# Reading a minibinder's interface with corrinoid adenosyltransferase

The target is a corrinoid adenosyltransferase from Actinomycetota: MKIYTKKGDDGSTGLLFGGRVDKDAIQIELNGAVDETQAALGLARAFSASSELSQLCIYLERDLWVLMAEVATSSENRSKLVAKKTMVDASMVAKLEEEIDRISALFDMPREFVIPGGSPSSAFLDWARVTARRAERISLPYVRQNKDTEVGRYLNRLSDLLWTMARWQDGQILRTRDIEEGV

The starting design is a 94-residue minibinder: SEDDKPLTKSEFIAKMLEMAFNLADKYGLDPNDDDDEDGESAENYVKVIDAFMDAFFEVVAEYPGQLVPKKELNKFIELLDEKQKEKGLDYEIN

A model of the two together, with the target as the first chain:
Amino acid sequence: MKIYTKKGDDGSTGLLFGGRVDKDAIQIELNGAVDETQAALGLARAFSASSELSQLCIYLERDLWVLMAEVATSSENRSKLVAKKTMVDASMVAKLEEEIDRISALFDMPREFVIPGGSPSSAFLDWARVTARRAERISLPYVRQNKDTEVGRYLNRLSDLLWTMARWQDGQILRTRDIEEGV
Amino acid sequence: SEDDKPLTKSEFIAKMLEMAFNLADKYGLDPNDDDDEDGESAENYVKVIDAFMDAFFEVVAEYPGQLVPKKELNKFIELLDEKQKEKGLDYEIN
Repeated sequence: MKIYTKKGDDGSTGLLFGGRVDKDAIQIELNGAVDETQAALGLARAFSASSELSQLCIYLERDLWVLMAEVATSSENRSKLVAKKTMVDASMVAKLEEEIDRISALFDMPREFVIPGGSPSSAFLDWARVTARRAERISLPYVRQNKDTEVGRYLNRLSDLLWTMARWQDGQILRTRDIEEGV
Repeated sequence: SEDDKPLTKSEFIAKMLEMAFNLADKYGLDPNDDDDEDGESAENYVKVIDAFMDAFFEVVAEYPGQLVPKKELNKFIELLDEKQKEKGLDYEIN
């Protein structure tokens, strides 16, 4: 008997699905990446100094549960999904766009590259942003298999909103120019 | 033991959805029924999904990470019964 097994080293896993798990692996990887974004939102919320930020983080965390419910649903059961409850729809994407516009009006948007970490909340919002961008890239095979889904569009717009929220929550904007000048 | 292992969020969501679909099937609820004369089927299906999501959110609010303790499935079932009754339903939850 070998002391170790190399089962799975060739990139295939799970005998439960008859040798290949490409569709399930895509859905599992996507929900894992979305879970990371949700966790980062939870951290941003935990360090929030404002009720408004906390409530928005909760709203987005709940949206991500709706998204993960859609992704967890097998292709043959997609007709059983309910918009805004177990499936992401266009109105959920439109709401993110509304929040981007609303929050952008609350402060002076920076015109230069910004170094993340202007506050504890903004640091975790920037982390959530980069994980949402990763989740969007992981979603591409899923979107190709499910032409009616808004999951990819939602994740793309979410990263824009998270960037906006991070800038809104920056206490001090640290620019590359200022670091080079010794500011 | 195997029975004490926590569920991933994906596993918990999948179990929740399976329960919702089985309940809908048991009571003949069809989300695609557009006929208003028979229309309680689609409306009640949405209420079932709402109840499941409300119970789910209440359970997972304490577990923001990737894993949900398996014992929370029992709590979910209890909350689901409460939530469906709040929405005017009285289905048997098992």

The site has a helical face, where the target's Trp65, Met68 and Ala69 form a nonpolar patch bordered by Asp35 and Arg62, and a more polar stretch from Asn77 to Thr86. The binder covers both with its first two helices and the loop between them.

All structures and outcomes here are computed predictions, and none has been checked by experiment. Each design is compared with the parent sequence, meaning the best so far.

## The Trp65 patch and its charged border

What happens with the binder edits Lys9 to Leu, Phe57 to Ser and Val60 to Leu? Together they are predicted to be harmless, but bring no gain and are dropped. Leu9 trades a salt bridge with the target's Asp35 for packing against Gln38 and Met68. Ser57 hydrogen-bonds to the target's Arg62, and both it and Leu60 still meet Trp65, so gains and losses may cancel.

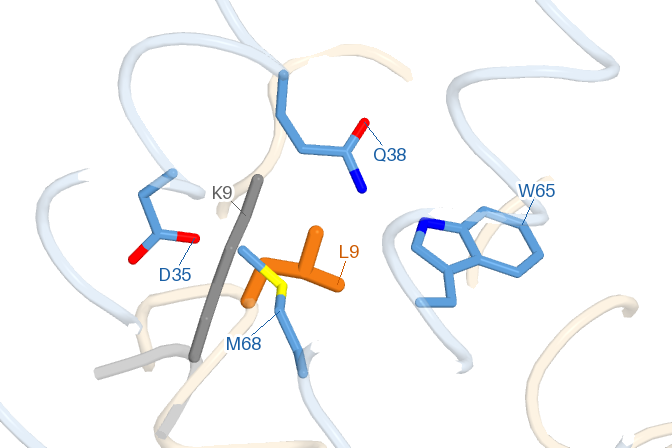
Binder Lys9 to Leu, with the old side chain gray, the new one orange, and target Asp35, Gln38, Trp65 and Met68 blue. In every panel, a dashed line is a polar contact in that particular model; some don't hold up in repeat predictions, and the text doesn't count them.

How about Asp50 to Glu with Phe57 to Trp, both on the second helix? Predicted binding is about the same, and the parent sequence stays. Glu50 rests against the target's Lys85 without the former salt bridge, while Trp57 covers the target's Arg62 and Trp65 as the smaller ring does.

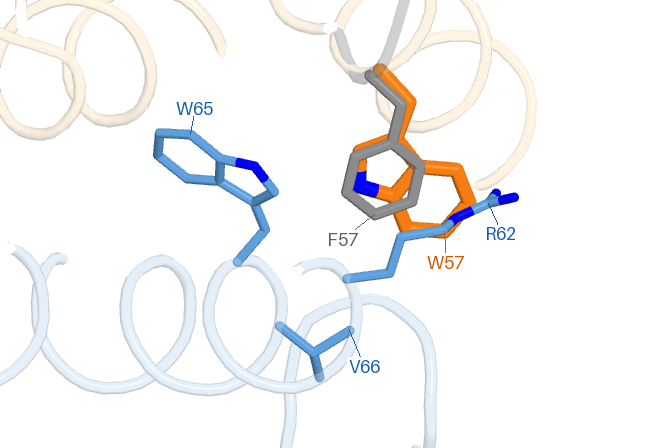
Binder Phe57 to Trp beside target Arg62, Trp65 and Val66.

What do Lys9 to Thr, Ile13 to Phe and Asp25 to Gly do on the first helix? They are predicted to weaken binding, and the binder cannot be placed reliably. Threonine lacks the charge that pairs with the target's Asp35, phenylalanine may crowd its Met68 and Ala69, and glycine tends to loosen helices. Any of these could contribute.

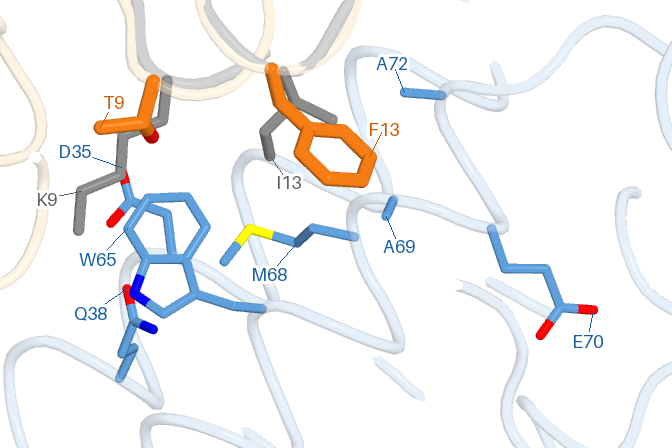
Binder Ile13 to Phe and Lys9 to Thr, overlaid on the parent's pose near target Asp35, Trp65, Met68 and Ala69.

## Around the target's Lys80

What follows from Phe21 to Asn, Pro31 to Asn and Tyr45 to Gln? This design scores far below the parent sequence, with no dependable binding geometry. In the parent, Phe21 lies against the target's Asn77 and Lys80, and Tyr45 touches its Val82 and hydrogen-bonds to the Lys80 backbone. Smaller polar side chains probably cannot replace those rings.

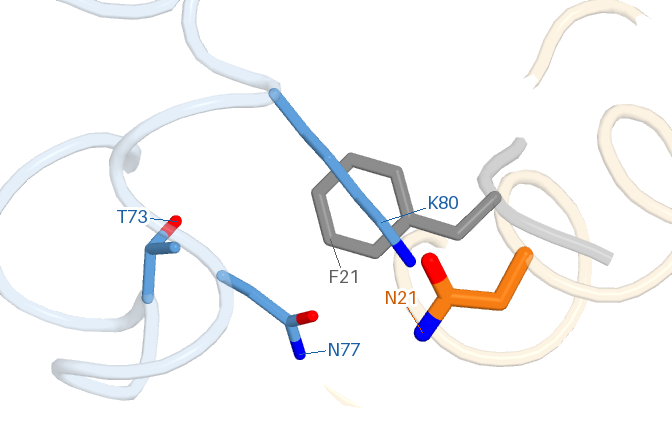
Binder Phe21 to Asn, overlaid on the parent's pose beside target Thr73, Asn77 and Lys80.

And the loop edits Pro31 to Trp and Asn32 to His? They score level with the parent sequence and are not kept. His32 preserves the hydrogen bond to the target's Ser79 backbone. Where proline only grazes the target, Trp31 meets its Val82 and bonds to its Leu81 backbone, but the binder shifts, and the added contacts bring no net benefit.

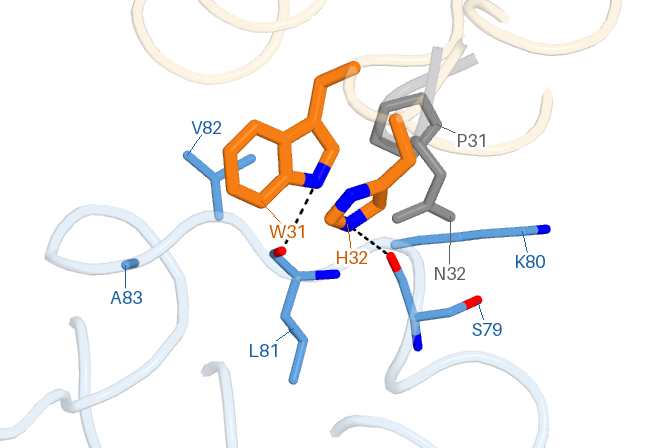
Binder Pro31 to Trp and Asn32 to His along target Ser79 to Ala83.

What comes of Phe21 to Trp with Phe56 to Trp? The pair is predicted to strengthen binding and enters the parent sequence. Trp21 keeps the target's Asn77 and Lys80 and also reaches Thr73, while position 56 still meets only Trp65. Elsewhere, binder Ser10 gains contact with target Asn31. The broader ring at 21 is a plausible cause, though neither edit is tested alone.

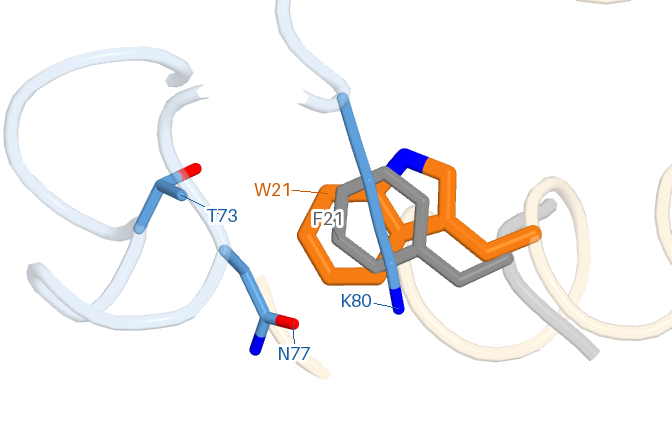
Binder Phe21 to Trp with target Thr73, Asn77 and Lys80.

## The periphery and the target's Lys85

How does the binder respond to Gln66 to Arg in a loop and Phe76 to Leu in its third helix? The edits are predicted to be harmful. Gln66 only brushes the target's Asp35, and neither new side chain holds a lasting contact, so the contacts do not explain the result.

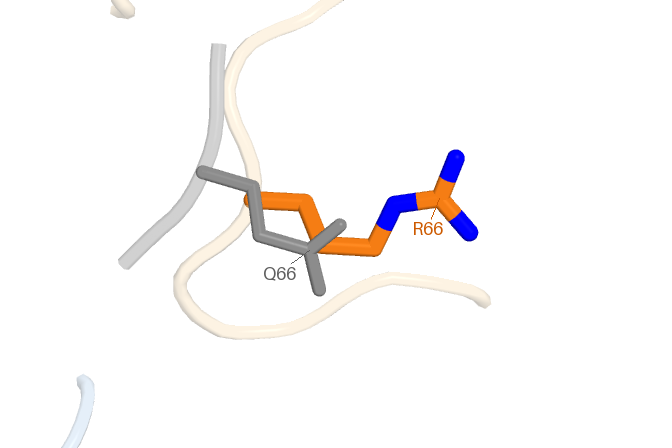
Binder Gln66 to Arg, with no target residue near enough to draw.

What about Glu11 to Leu with Asp50 to Trp? Predicted binding weakens sharply. Position 11 stays out of the interface, while Trp50 touches the target's Lys85 but cannot pair with its charge. The binder moves, and its Ser10 leaves target Asn31. Since the earlier Glu50 design loses the same salt bridge harmlessly, tryptophan's bulk or the edit at 11 may matter more.

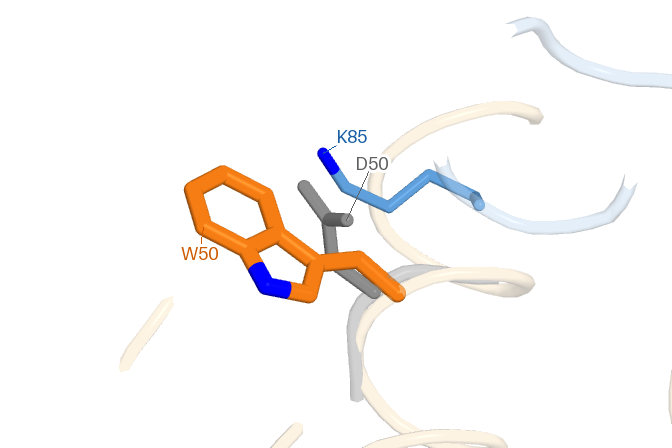
Binder Asp50 to Trp beside target Lys85, with the old binder overlaid on the new pose.

Where do Ala14 to Lys and Asp50 to Glu lead? The design scores far below the parent sequence, and its placement is uncertain. Glu50 is tolerated in an earlier combination, so suspicion falls on Lys14. Alanine there just skims the target's Ala72, perhaps leaving no room for a long, charged side chain.

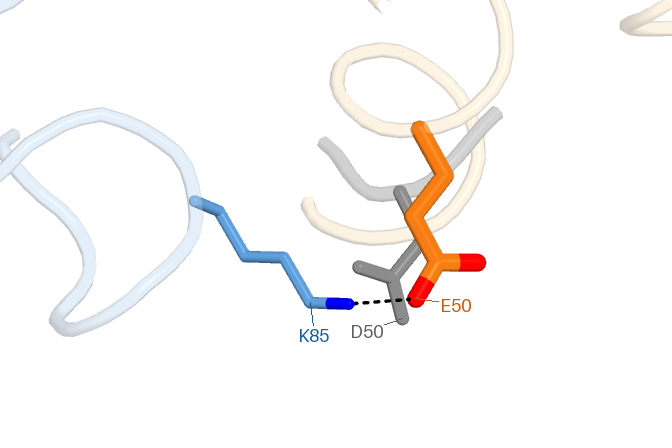
Binder Asp50 to Glu beside target Lys85.

## The second helix, from the target's Arg62 to Val82

What is the effect of Met53 to Phe with Phe57 to Ile? It is predicted to be very harmful. Met53 reaches the target's Ala69 and Thr86, whereas the rigid ring sits against Trp65 and Val66 instead. Ile57 loses the target's Trp65 and hardly reaches Arg62. Both replacements are nonpolar, which suggests a problem of shape.

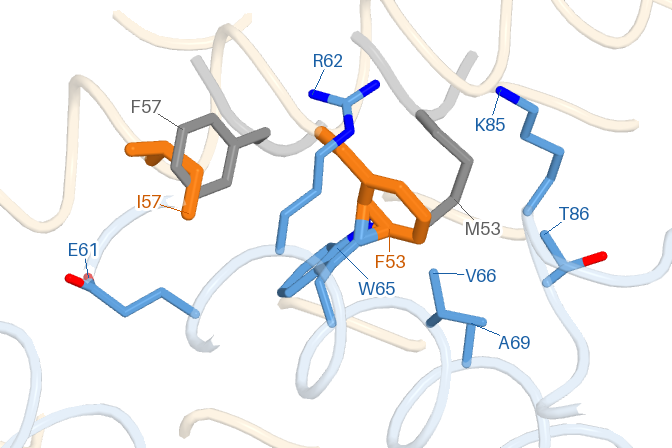
Binder Met53 to Phe and Phe57 to Ile among target Arg62, Trp65, Val66, Ala69 and Thr86.

How do Trp56 to Phe, Phe57 to Met and Phe76 to Leu fare? They score above the parent sequence, and all are carried forward. The restored Phe56 still meets the target's Trp65, and Met57 keeps both Arg62 and Trp65. Leu76 remains outside the interface, while binder Ile13 gains target Met68 and Ala72. Flexible methionine may let the helices settle better, but the credit belongs to the set.

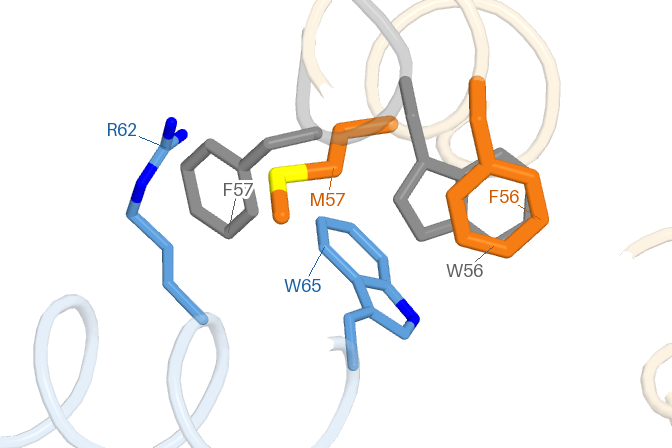
Binder Phe57 to Met and Trp56 to Phe beside target Arg62 and Trp65.

What if Tyr45 to Trp accompanies Met57 to Val? Binding is predicted to weaken greatly, and no trustworthy arrangement emerges. Tryptophan may not reproduce tyrosine's hydrogen bond to the target's Lys80 backbone. Valine, like isoleucine, branches close to the backbone and may fit poorly against the target's Arg62 and Trp65.

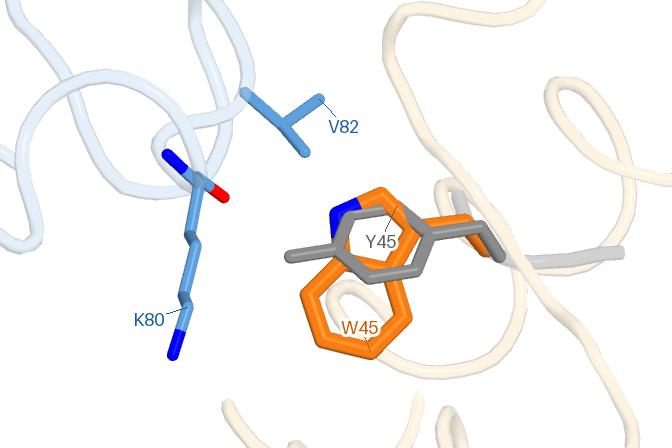
Binder Tyr45 to Trp, overlaid on the parent's pose near target Lys80 and Val82.

What about Asp50 to Gln and Asp54 to Gln? This design scores far below the parent sequence and has no reliable position on the target. The aspartates form salt bridges with the target's Lys85 and Arg62, respectively. Neutral glutamines cannot, so the loss of complementary charge is a likely cause.

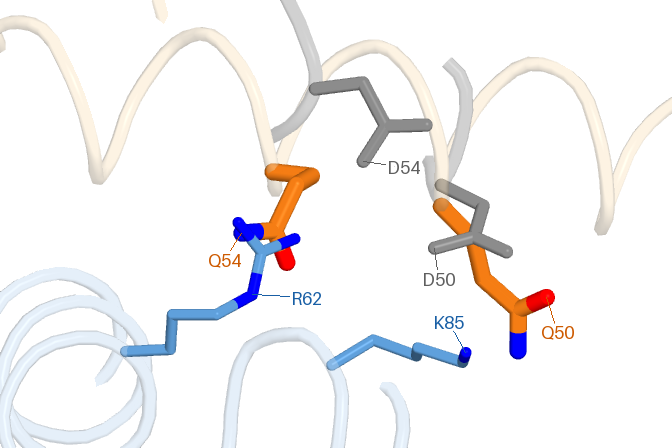
Binder Asp50 to Gln and Asp54 to Gln, overlaid on the parent's pose with target Arg62 and Lys85.

How do Tyr45 to Phe and Met53 to Ile compare? They are predicted to do considerable harm. Phe45 keeps the target's Val82 but lacks the hydroxyl needed to bond to the Lys80 backbone. Ile53 exchanges the target's Ala69 and Thr86 for Arg62 and Lys85. The binder shifts, and its Ile49 slips from target Val82 to Lys85.

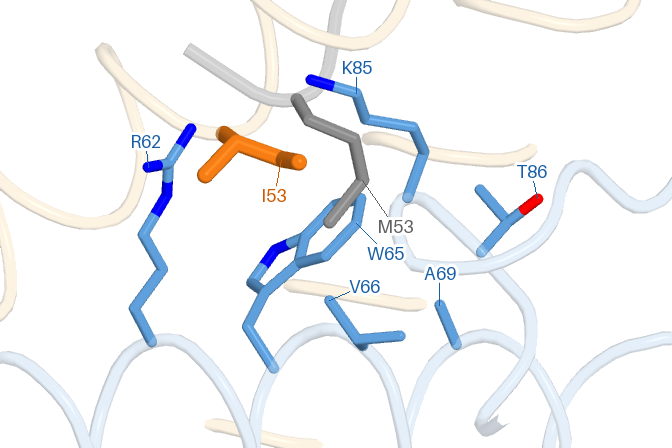
Binder Met53 to Ile among target Arg62, Trp65, Ala69, Lys85 and Thr86.

## Either side of the target's Ala69

What do Lys9 to His and Ile13 to Leu bring to the first helix? They are predicted to be helpful and join the parent sequence. His9 replaces the salt bridge to the target's Asp35 with a hydrogen bond, and lies against both Asp35 and Trp65. Leu13 retains the target's Met68 and Ala69 but loses Ala72. A polar ring may suit this boundary between charged and nonpolar surface, although leucine could also contribute.

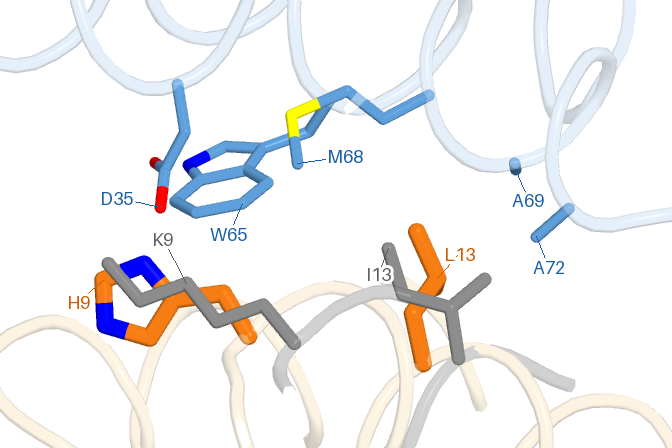
Binder Ile13 to Leu and Lys9 to His with target Asp35, Trp65, Met68, Ala69 and Ala72.

What happens with Asn32 to Glu and Met53 to Gln? Predicted binding falls steeply. Glu32 loses the hydrogen bond to the target's Ser79 backbone, and Gln53 gives up methionine's packing against the target's Trp65, Ala69 and Thr86. The binder is displaced, drawing its His9 off Trp65. Glutamine approaches methionine in length, but its amide probably suits this largely nonpolar spot poorly.

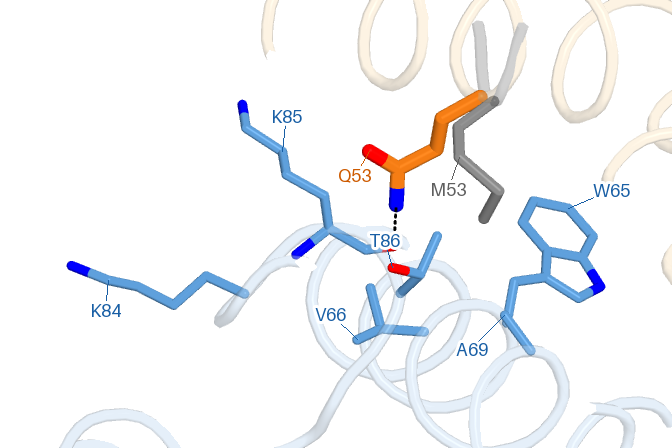
Binder Met53 to Gln near target Trp65, Val66, Ala69, Lys85 and Thr86.

## The whole interface

The best design carries Lys9 to His, Ile13 to Leu, Phe21 to Trp and Phe57 to Met. It scores far above the start, with a confidently predicted interface.

Its sequence is: SEDDKPLTHSEFLAKMLEMAWNLADKYGLDPNDDDDEDGESAENYVKVIDAFMDAFMEVVAEYPGQLVPKKELNKLIELLDEKQKEKGLDYEIN

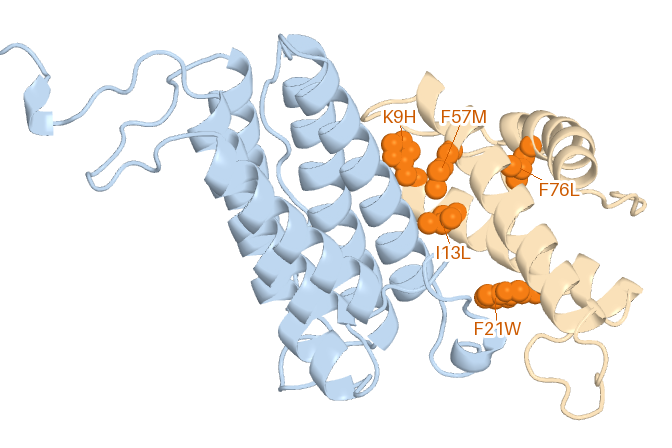
The final complex, with the target pale blue, the binder pale orange, and side chains that differ from the start as orange spheres.

Because the edits come in groups, preferences at single positions are inferences. The predictions favor nonpolar cover for the target's Trp65, Met68 and Ala69, supplied by binder Leu13, Leu17, Met53, Phe56, Met57 and Val60. Position 53 appears to need flexible methionine, while 57 accepts more variety.

Around that core, they favor binder His9 beside target Asp35, and binder Asp50 and Asp54 opposite target Lys85 and Arg62. Near the target's Lys80, they favor a broad aromatic ring at binder position 21, with Tyr45 and Asn32 hydrogen-bonding to the target's backbone.

The lower-scoring designs suggest what to avoid in the binder: replacing Tyr45 or Met53, putting valine or isoleucine at 57, adding much bulk at 14 or 50, placing a small polar residue at 21, and neutralizing Asp50 and Asp54 together.